A binder for this site on ribosomal RNA large subunit methyltransferase H, from Gammaproteobacteria, faces a mixed chemical surface. Aromatic and aliphatic side chains lie among charged groups and polar backbone, spread over both helices and loops. The problem is to cover the nonpolar parts while leaving the polar ones with either a partner or access to water. All structures here are models, and every statement about binding rests on calculation, not on experiment.

Target sequence: MRITILAVGTRMPGWVAGGVETYRKRMPPHIQVDVIEIPSGHRSARGSVAVARQKEATALRKHASRCDVVVALDETGQAWSSTALAEQMRGWLDGGAHVALLIGGPDGLTDACRREAHAIWSLSRLTLPHGLVRVVLAEQLYRAWTILQGHPYHRE

Starting design, an 84-residue helical minibinder: PGPELRRFVAELDRLQARLDVIEPDDDDEPEIDRIEAESNDVASRLLARLLAAGSLDDAIRVVQELAAAFRRLDRVWNRILARQ

Each design adds a mutation to the reference, meaning the best binder so far, and is compared with it. Mutations always refer to the binder. The first reference is the starting design, which cannot be placed on the target with confidence.

W77I, in helix 3, is predicted to bind worse than the reference. The mutation trades a broad indole ring and its hydrogen-bond donor for a smaller, branched hydrocarbon. Neither binder has a reliable placement, so the decline cannot be traced to a particular contact.

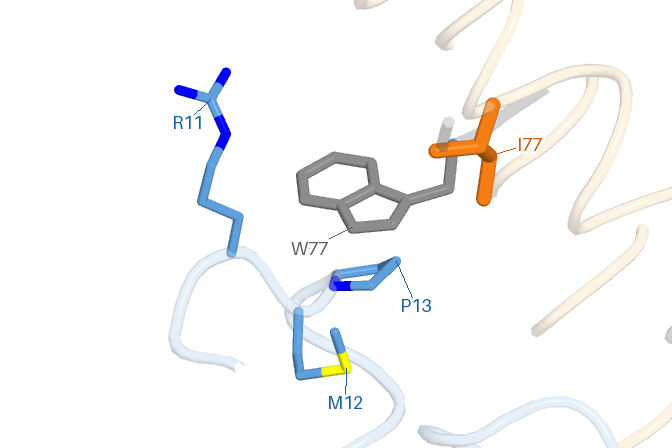
W77I beside target Arg11, Met12 and Pro13, with the old side chain in gray, the new one in orange and target residues in blue. Here and below, any dashes link polar atoms that lie close in one sampled model; the text counts only contacts that most of the models share.

The N40I design, altered in helix 2, is predicted to bind worse. Isoleucine is close to asparagine in size but lacks its amide. Lost hydrogen-bonding capacity is a possible cause, although the docking is too uncertain before and after to show it.

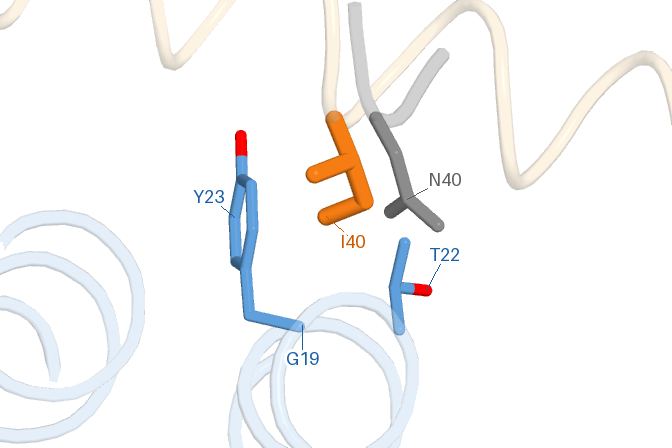
N40I near target Gly19, Thr22 and Tyr23, with the old binder superposed on the new pose.

With W77L, predicted binding is worse, and the binder's position remains unresolved. Leucine generally suits a helix better than isoleucine, yet both fall short of tryptophan. This suggests that the size or chemistry of the indole matters more here than helix propensity.

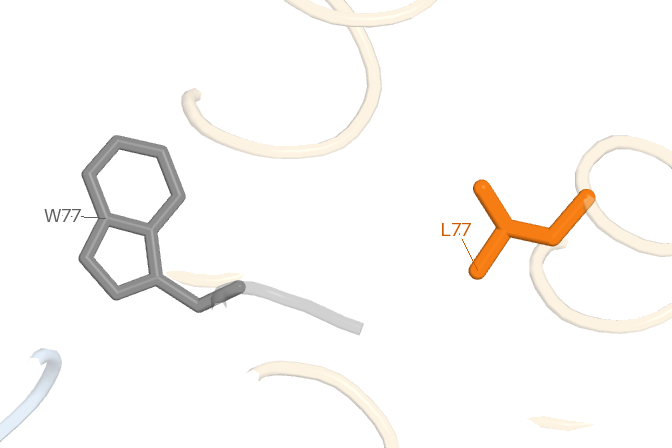
W77L with the old binder superposed on the new pose and no target residue near enough to draw.

A59V, in helix 3, leaves predicted binding about the same. Valine adds a little nonpolar bulk without settling the binder into a defined orientation, and the mutation is not kept.

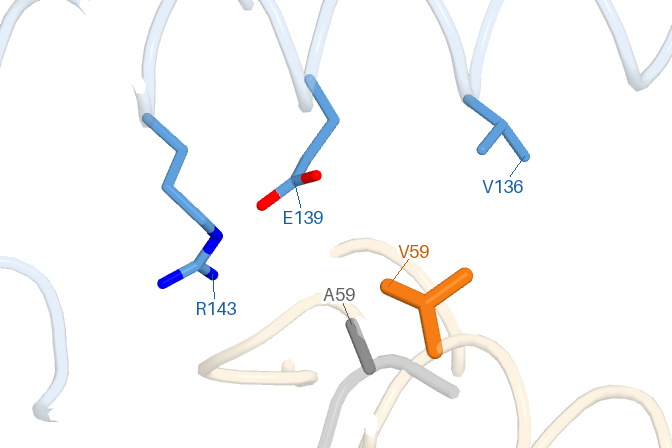
A59V alongside target Val136, Glu139 and Arg143.

The helix 2 mutation L50I is predicted to bind about as well as the reference. It moves the branch point of the side chain while preserving volume and hydrophobicity. The complex is as uncertain as before, and leucine stays.

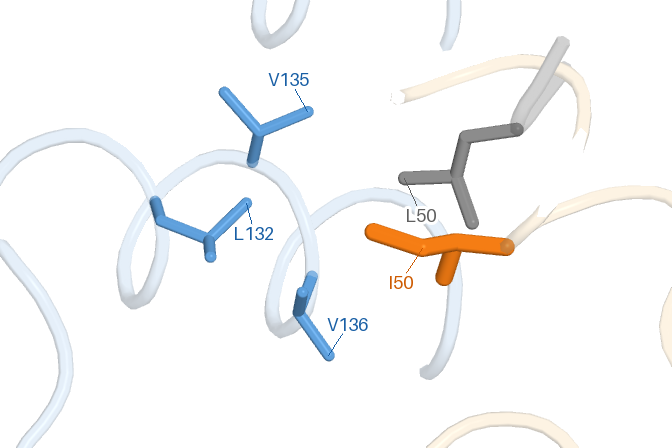
L50I with target Leu132, Val135 and Val136.

For F70I, in helix 3, the prediction is worse binding. A flat aromatic ring may offer packing surface that isoleucine cannot match, but neither model is dependable enough to identify a lost partner.

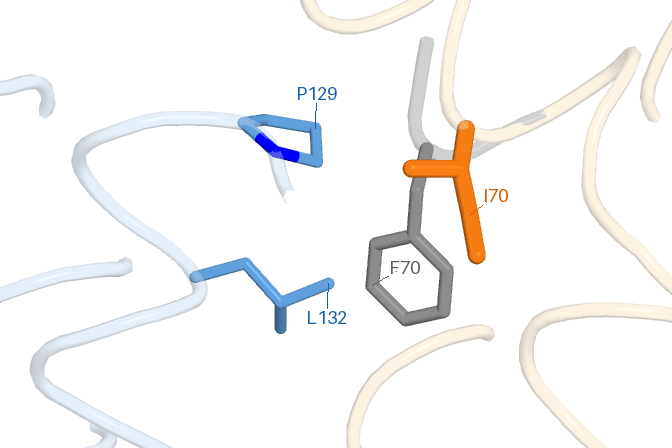
F70I next to target Pro129 and Leu132.

L47E, in helix 2, is predicted to bind worse. A carboxylate is costly to remove from water, so glutamate would be a poor substitute if this leucine lies in a nonpolar environment. With no trustworthy geometry for either binder, that remains a chemical inference.

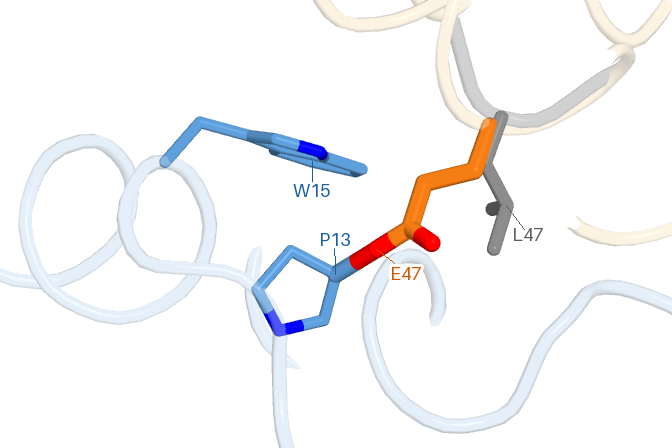
L47E near target Pro13 and Trp15, with the old binder overlaid on the new pose.

N40W gives a design predicted to bind worse, again without a well-defined complex. Both a compact and a bulky hydrophobic residue now rank below asparagine, which points tentatively to a need for a small polar group. The starting design is still the reference.

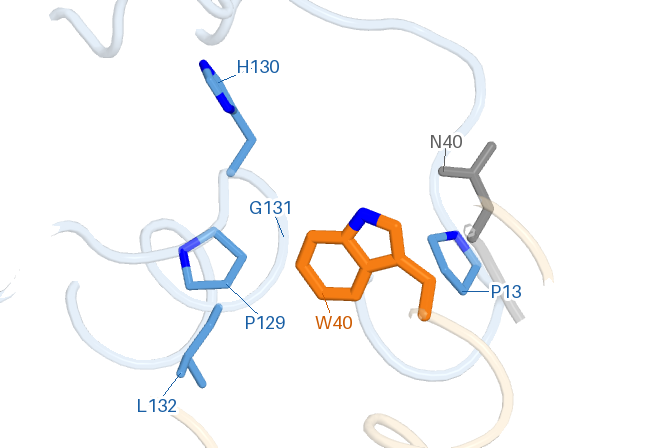
N40W near target Pro13, Pro129, His130 and Leu132, with the old binder overlaid on the new pose.

A43G, in helix 2, is predicted to bind far better. The binder now takes up a confident position, in which Gly43 only grazes target Trp15. Glycine usually destabilizes a helix and has no side chain to contribute, so the likely benefit is space: removing the alanine methyl may let the helix approach the indole closely enough for neighboring residues to engage. This design becomes the reference.

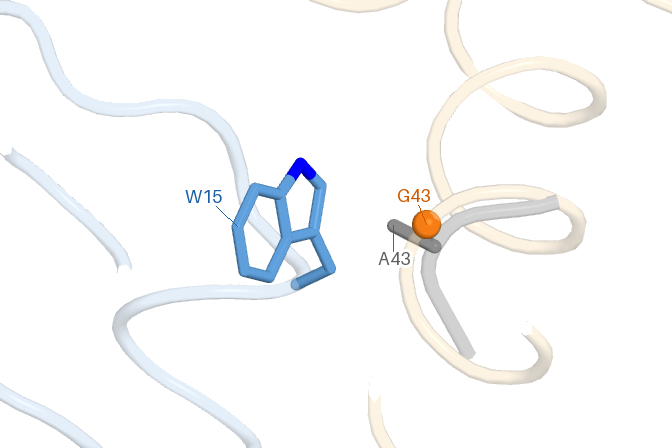
A43G beside target Trp15.

The G43L design is predicted to bind far worse. The light contact between glycine and target Trp15 gives way to a complex that can no longer be modelled with confidence. Alanine and leucine share this behavior, consistent with a gap too narrow for a side chain. Gly43 is retained.

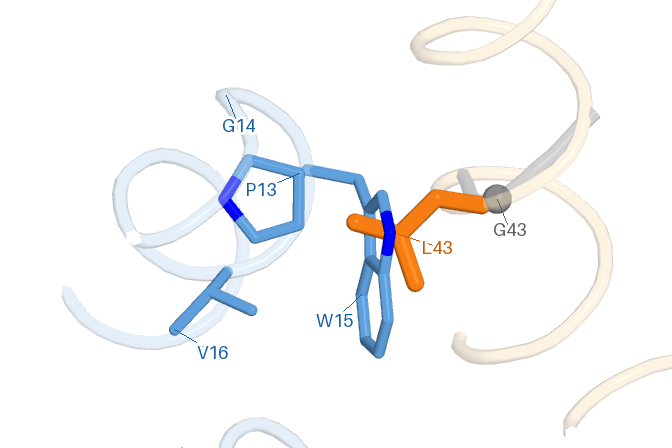
G43L overlaid on the earlier design's pose, with target Pro13, Gly14, Trp15 and Val16.

With L73Y, in helix 3, predicted binding is far worse. Binder Leu73 rests against target Trp15; tyrosine keeps that contact, adds a hydrogen bond to the same residue and reaches Pro13. The backbone of binder Gly54 also gains a hydrogen bond to target Arg143. However, binder Asn40 loses its packing and backbone hydrogen bond with target Gly14, and binder Val63 parts from target Leu132. The larger ring probably shifts the binder, so that local gains come at the expense of the wider fit.

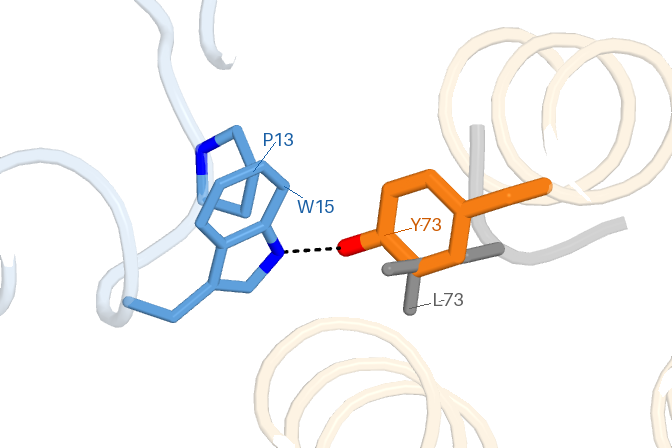
L73Y with target Pro13 and Trp15.

A59K is predicted to bind better. Alanine has no persistent contact with the target, whereas lysine lies against target Glu139 and forms a salt bridge with it. The binder's Gly54 backbone also picks up a hydrogen bond to target Arg143. These gains appear to outweigh the closeness of the lysine to the positive charge of that arginine. Valine made little difference here, which fits a need for reach and charge, though it was tested before Gly43 was present. The reference is now A43G/A59K.

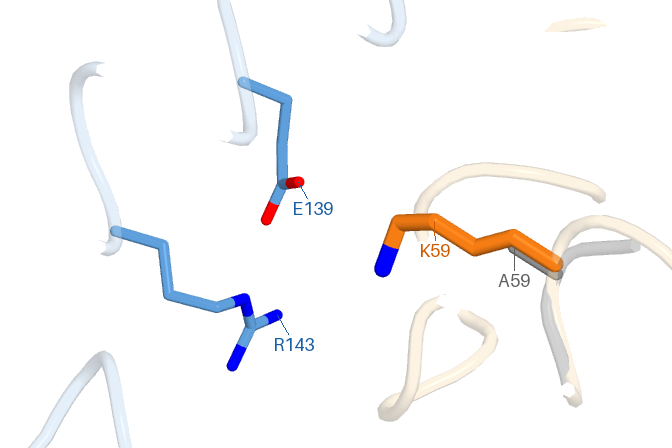
A59K alongside target Glu139 and Arg143.

For N40M, the prediction is far worse binding. Binder Asn40 touches target Gly14 and hydrogen-bonds to its backbone. Methionine contacts both Pro13 and Gly14, and binder Leu51 gains packing against target Val135, but the hydrogen bond is gone. Together with the isoleucine and tryptophan designs, this suggests that extra nonpolar contact cannot replace a polar partner for this stretch of target backbone.

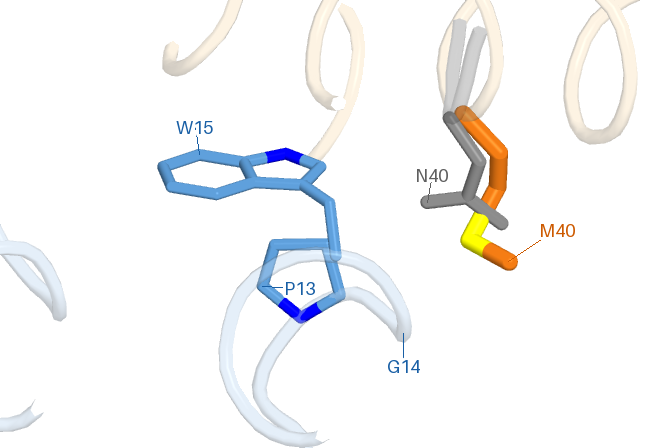
N40M next to target Pro13, Gly14 and Trp15.

The K59R design is predicted to bind worse. Arginine preserves the salt bridge to target Glu139 and remains near Arg143, but lacks the packing that lysine makes against the glutamate. Elsewhere, binder Leu47 loses contact with target Trp15, binder Ile60 leaves target Leu128, and the hydrogen bond from binder Gly54 to target Arg143 disappears. Since the charge is unchanged, the bulkier guanidinium group is the likely source of the disturbance. Lys59 stays.

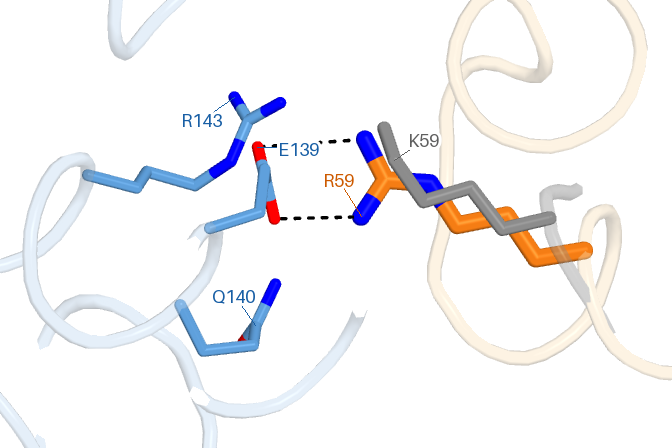
K59R with target Glu139, Gln140 and Arg143.

L50V is predicted to bind better. Binder Leu50 packs against target Leu132, while the shorter valine makes no lasting target contact, so the contacts alone do not explain the gain. Relief of crowding is one possibility, and would agree with the neutral result for isoleucine, which is as large as leucine, in the starting background. The mutation is carried forward, making A43G/L50V/A59K the reference.

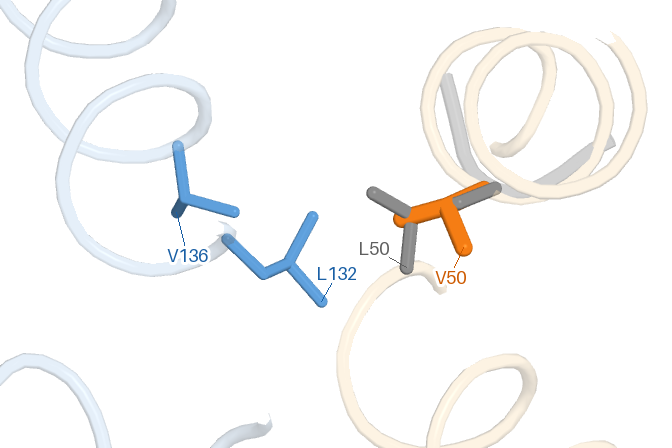
L50V beside target Leu132 and Val136.

V63W, in helix 3, yields a design predicted to bind far worse. Binder Val63 nestles against target Pro129 and Leu132, and with tryptophan in its place the binder has no reliable docking position. The indole is probably too large for a space that valine already fills.

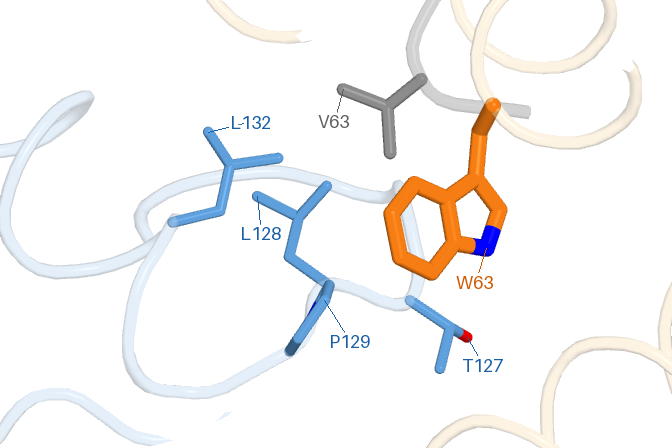
V63W near target Thr127, Leu128, Pro129 and Leu132.

With L56Y, in helix 3, the binder is predicted to bind worse. Leucine contacts target Leu123 and Gln140. Tyrosine retains both, extends to target Val136 and hydrogen-bonds to the Leu123 backbone, but binder Ile60 loses its contact with target Ser124. As at position 73, accommodating a larger ring may compromise the packing of other residues.

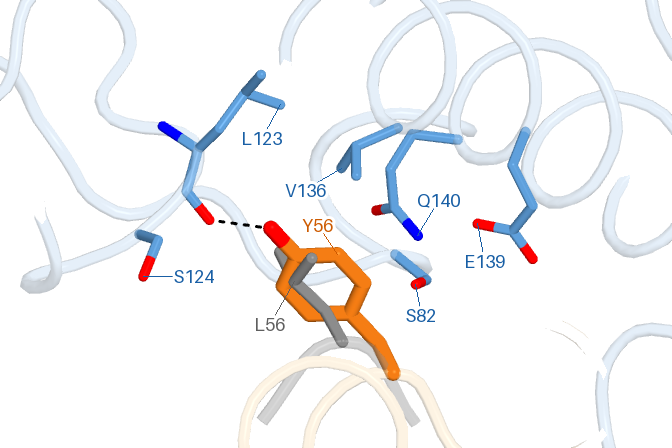
L56Y among target Leu123, Ser124, Val136 and Gln140.

L47R leaves predicted binding essentially unchanged. Binder Leu47 lies against target Trp15 and Val135; arginine maintains these contacts, reaches Gly19 and donates a hydrogen bond to the Trp15 backbone. Its long aliphatic stem may stand in for leucine in a way that the shorter, acidic glutamate did not in the starting design, while the cost of desolvating its charge may cancel the new bond. The reference keeps leucine.

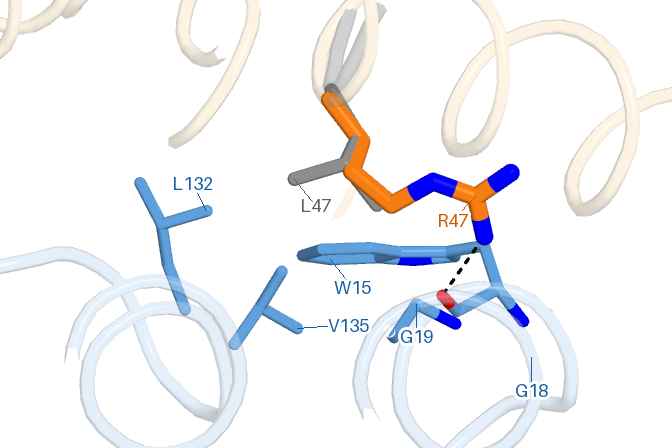
L47R with target Trp15, Gly19, Leu132 and Val135.

Q84I, at the binder's C terminus, is predicted to bind about the same. Glutamine hydrogen-bonds to target Arg11, which isoleucine merely brushes. A bond at a chain end, probably mobile and exposed to water, seems to contribute little, and the mutation is not adopted.

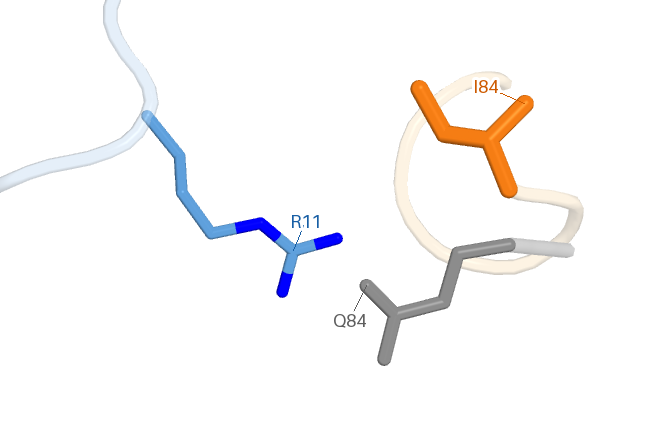
Q84I beside target Arg11.

The best design overall is A43G/L50V/A59K, which has a confidently modelled interface and is predicted to bind far better than the starting design.

Final sequence: PGPELRRFVAELDRLQARLDVIEPDDDDEPEIDRIEAESNDVGSRLLARVLAAGSLDDKIRVVQELAAAFRRLDRVWNRILARQ

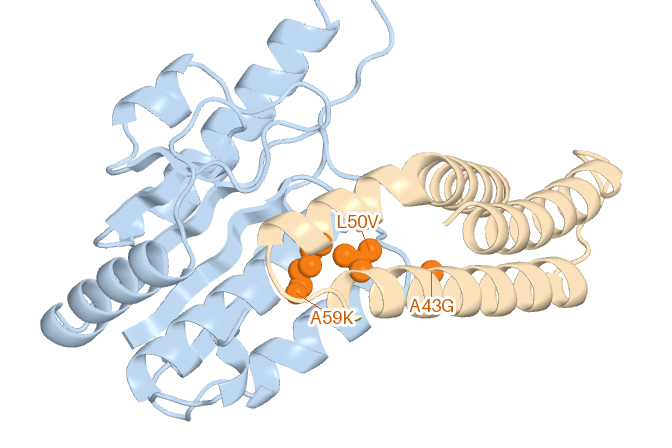
The whole final complex, with the target in pale blue, the binder in pale orange and side chains that differ from the start as orange spheres.

The predictions favor a binder that brings helices 2 and 3 close to the nonpolar surface around target Trp15, Pro129, Leu132 and Val135. The clearest preference is for glycine at binder position 43, apparently to leave room for Trp15. Binder Leu47 and Leu73 pack against that tryptophan, with arginine also tolerated at 47. A compact Val63 and an aromatic Phe70 on the binder cover target Pro129 and Leu132, while position 50 does better with a small valine that makes no steady contact. Aliphatic side chains extend the interface: binder Leu51 meets target Tyr23, Val135 and Glu139, binder Leu56 meets target Leu123 and Gln140, and binder Ile60 meets target Ser124 and Leu128. The roles of positions 51 and 60 rest on the model alone, since neither is mutated.

Around this core, the predictions favor polar groups matched in both chemistry and shape. Binder Asn40 supplies a small amide for the backbone of target Gly14 and Trp15. Binder Trp77 hydrogen-bonds to the backbone of target Arg11 while covering Met12 and Pro13, a double role that may explain why aliphatic replacements fall short. Lysine is preferred to arginine at binder position 59, opposite target Glu139, and the nearby binder Gly54 backbone engages target Arg143. Terminal position 84 is permissive.

The changes to avoid, by these predictions, are a side chain at binder position 43, hydrophobic replacements at 40, glutamate at 47, loss of the aromatic rings at 70 and 77, and bulky aromatics at 56, 63 or 73. An added contact is expected to help only when the rest of the interface stays seated.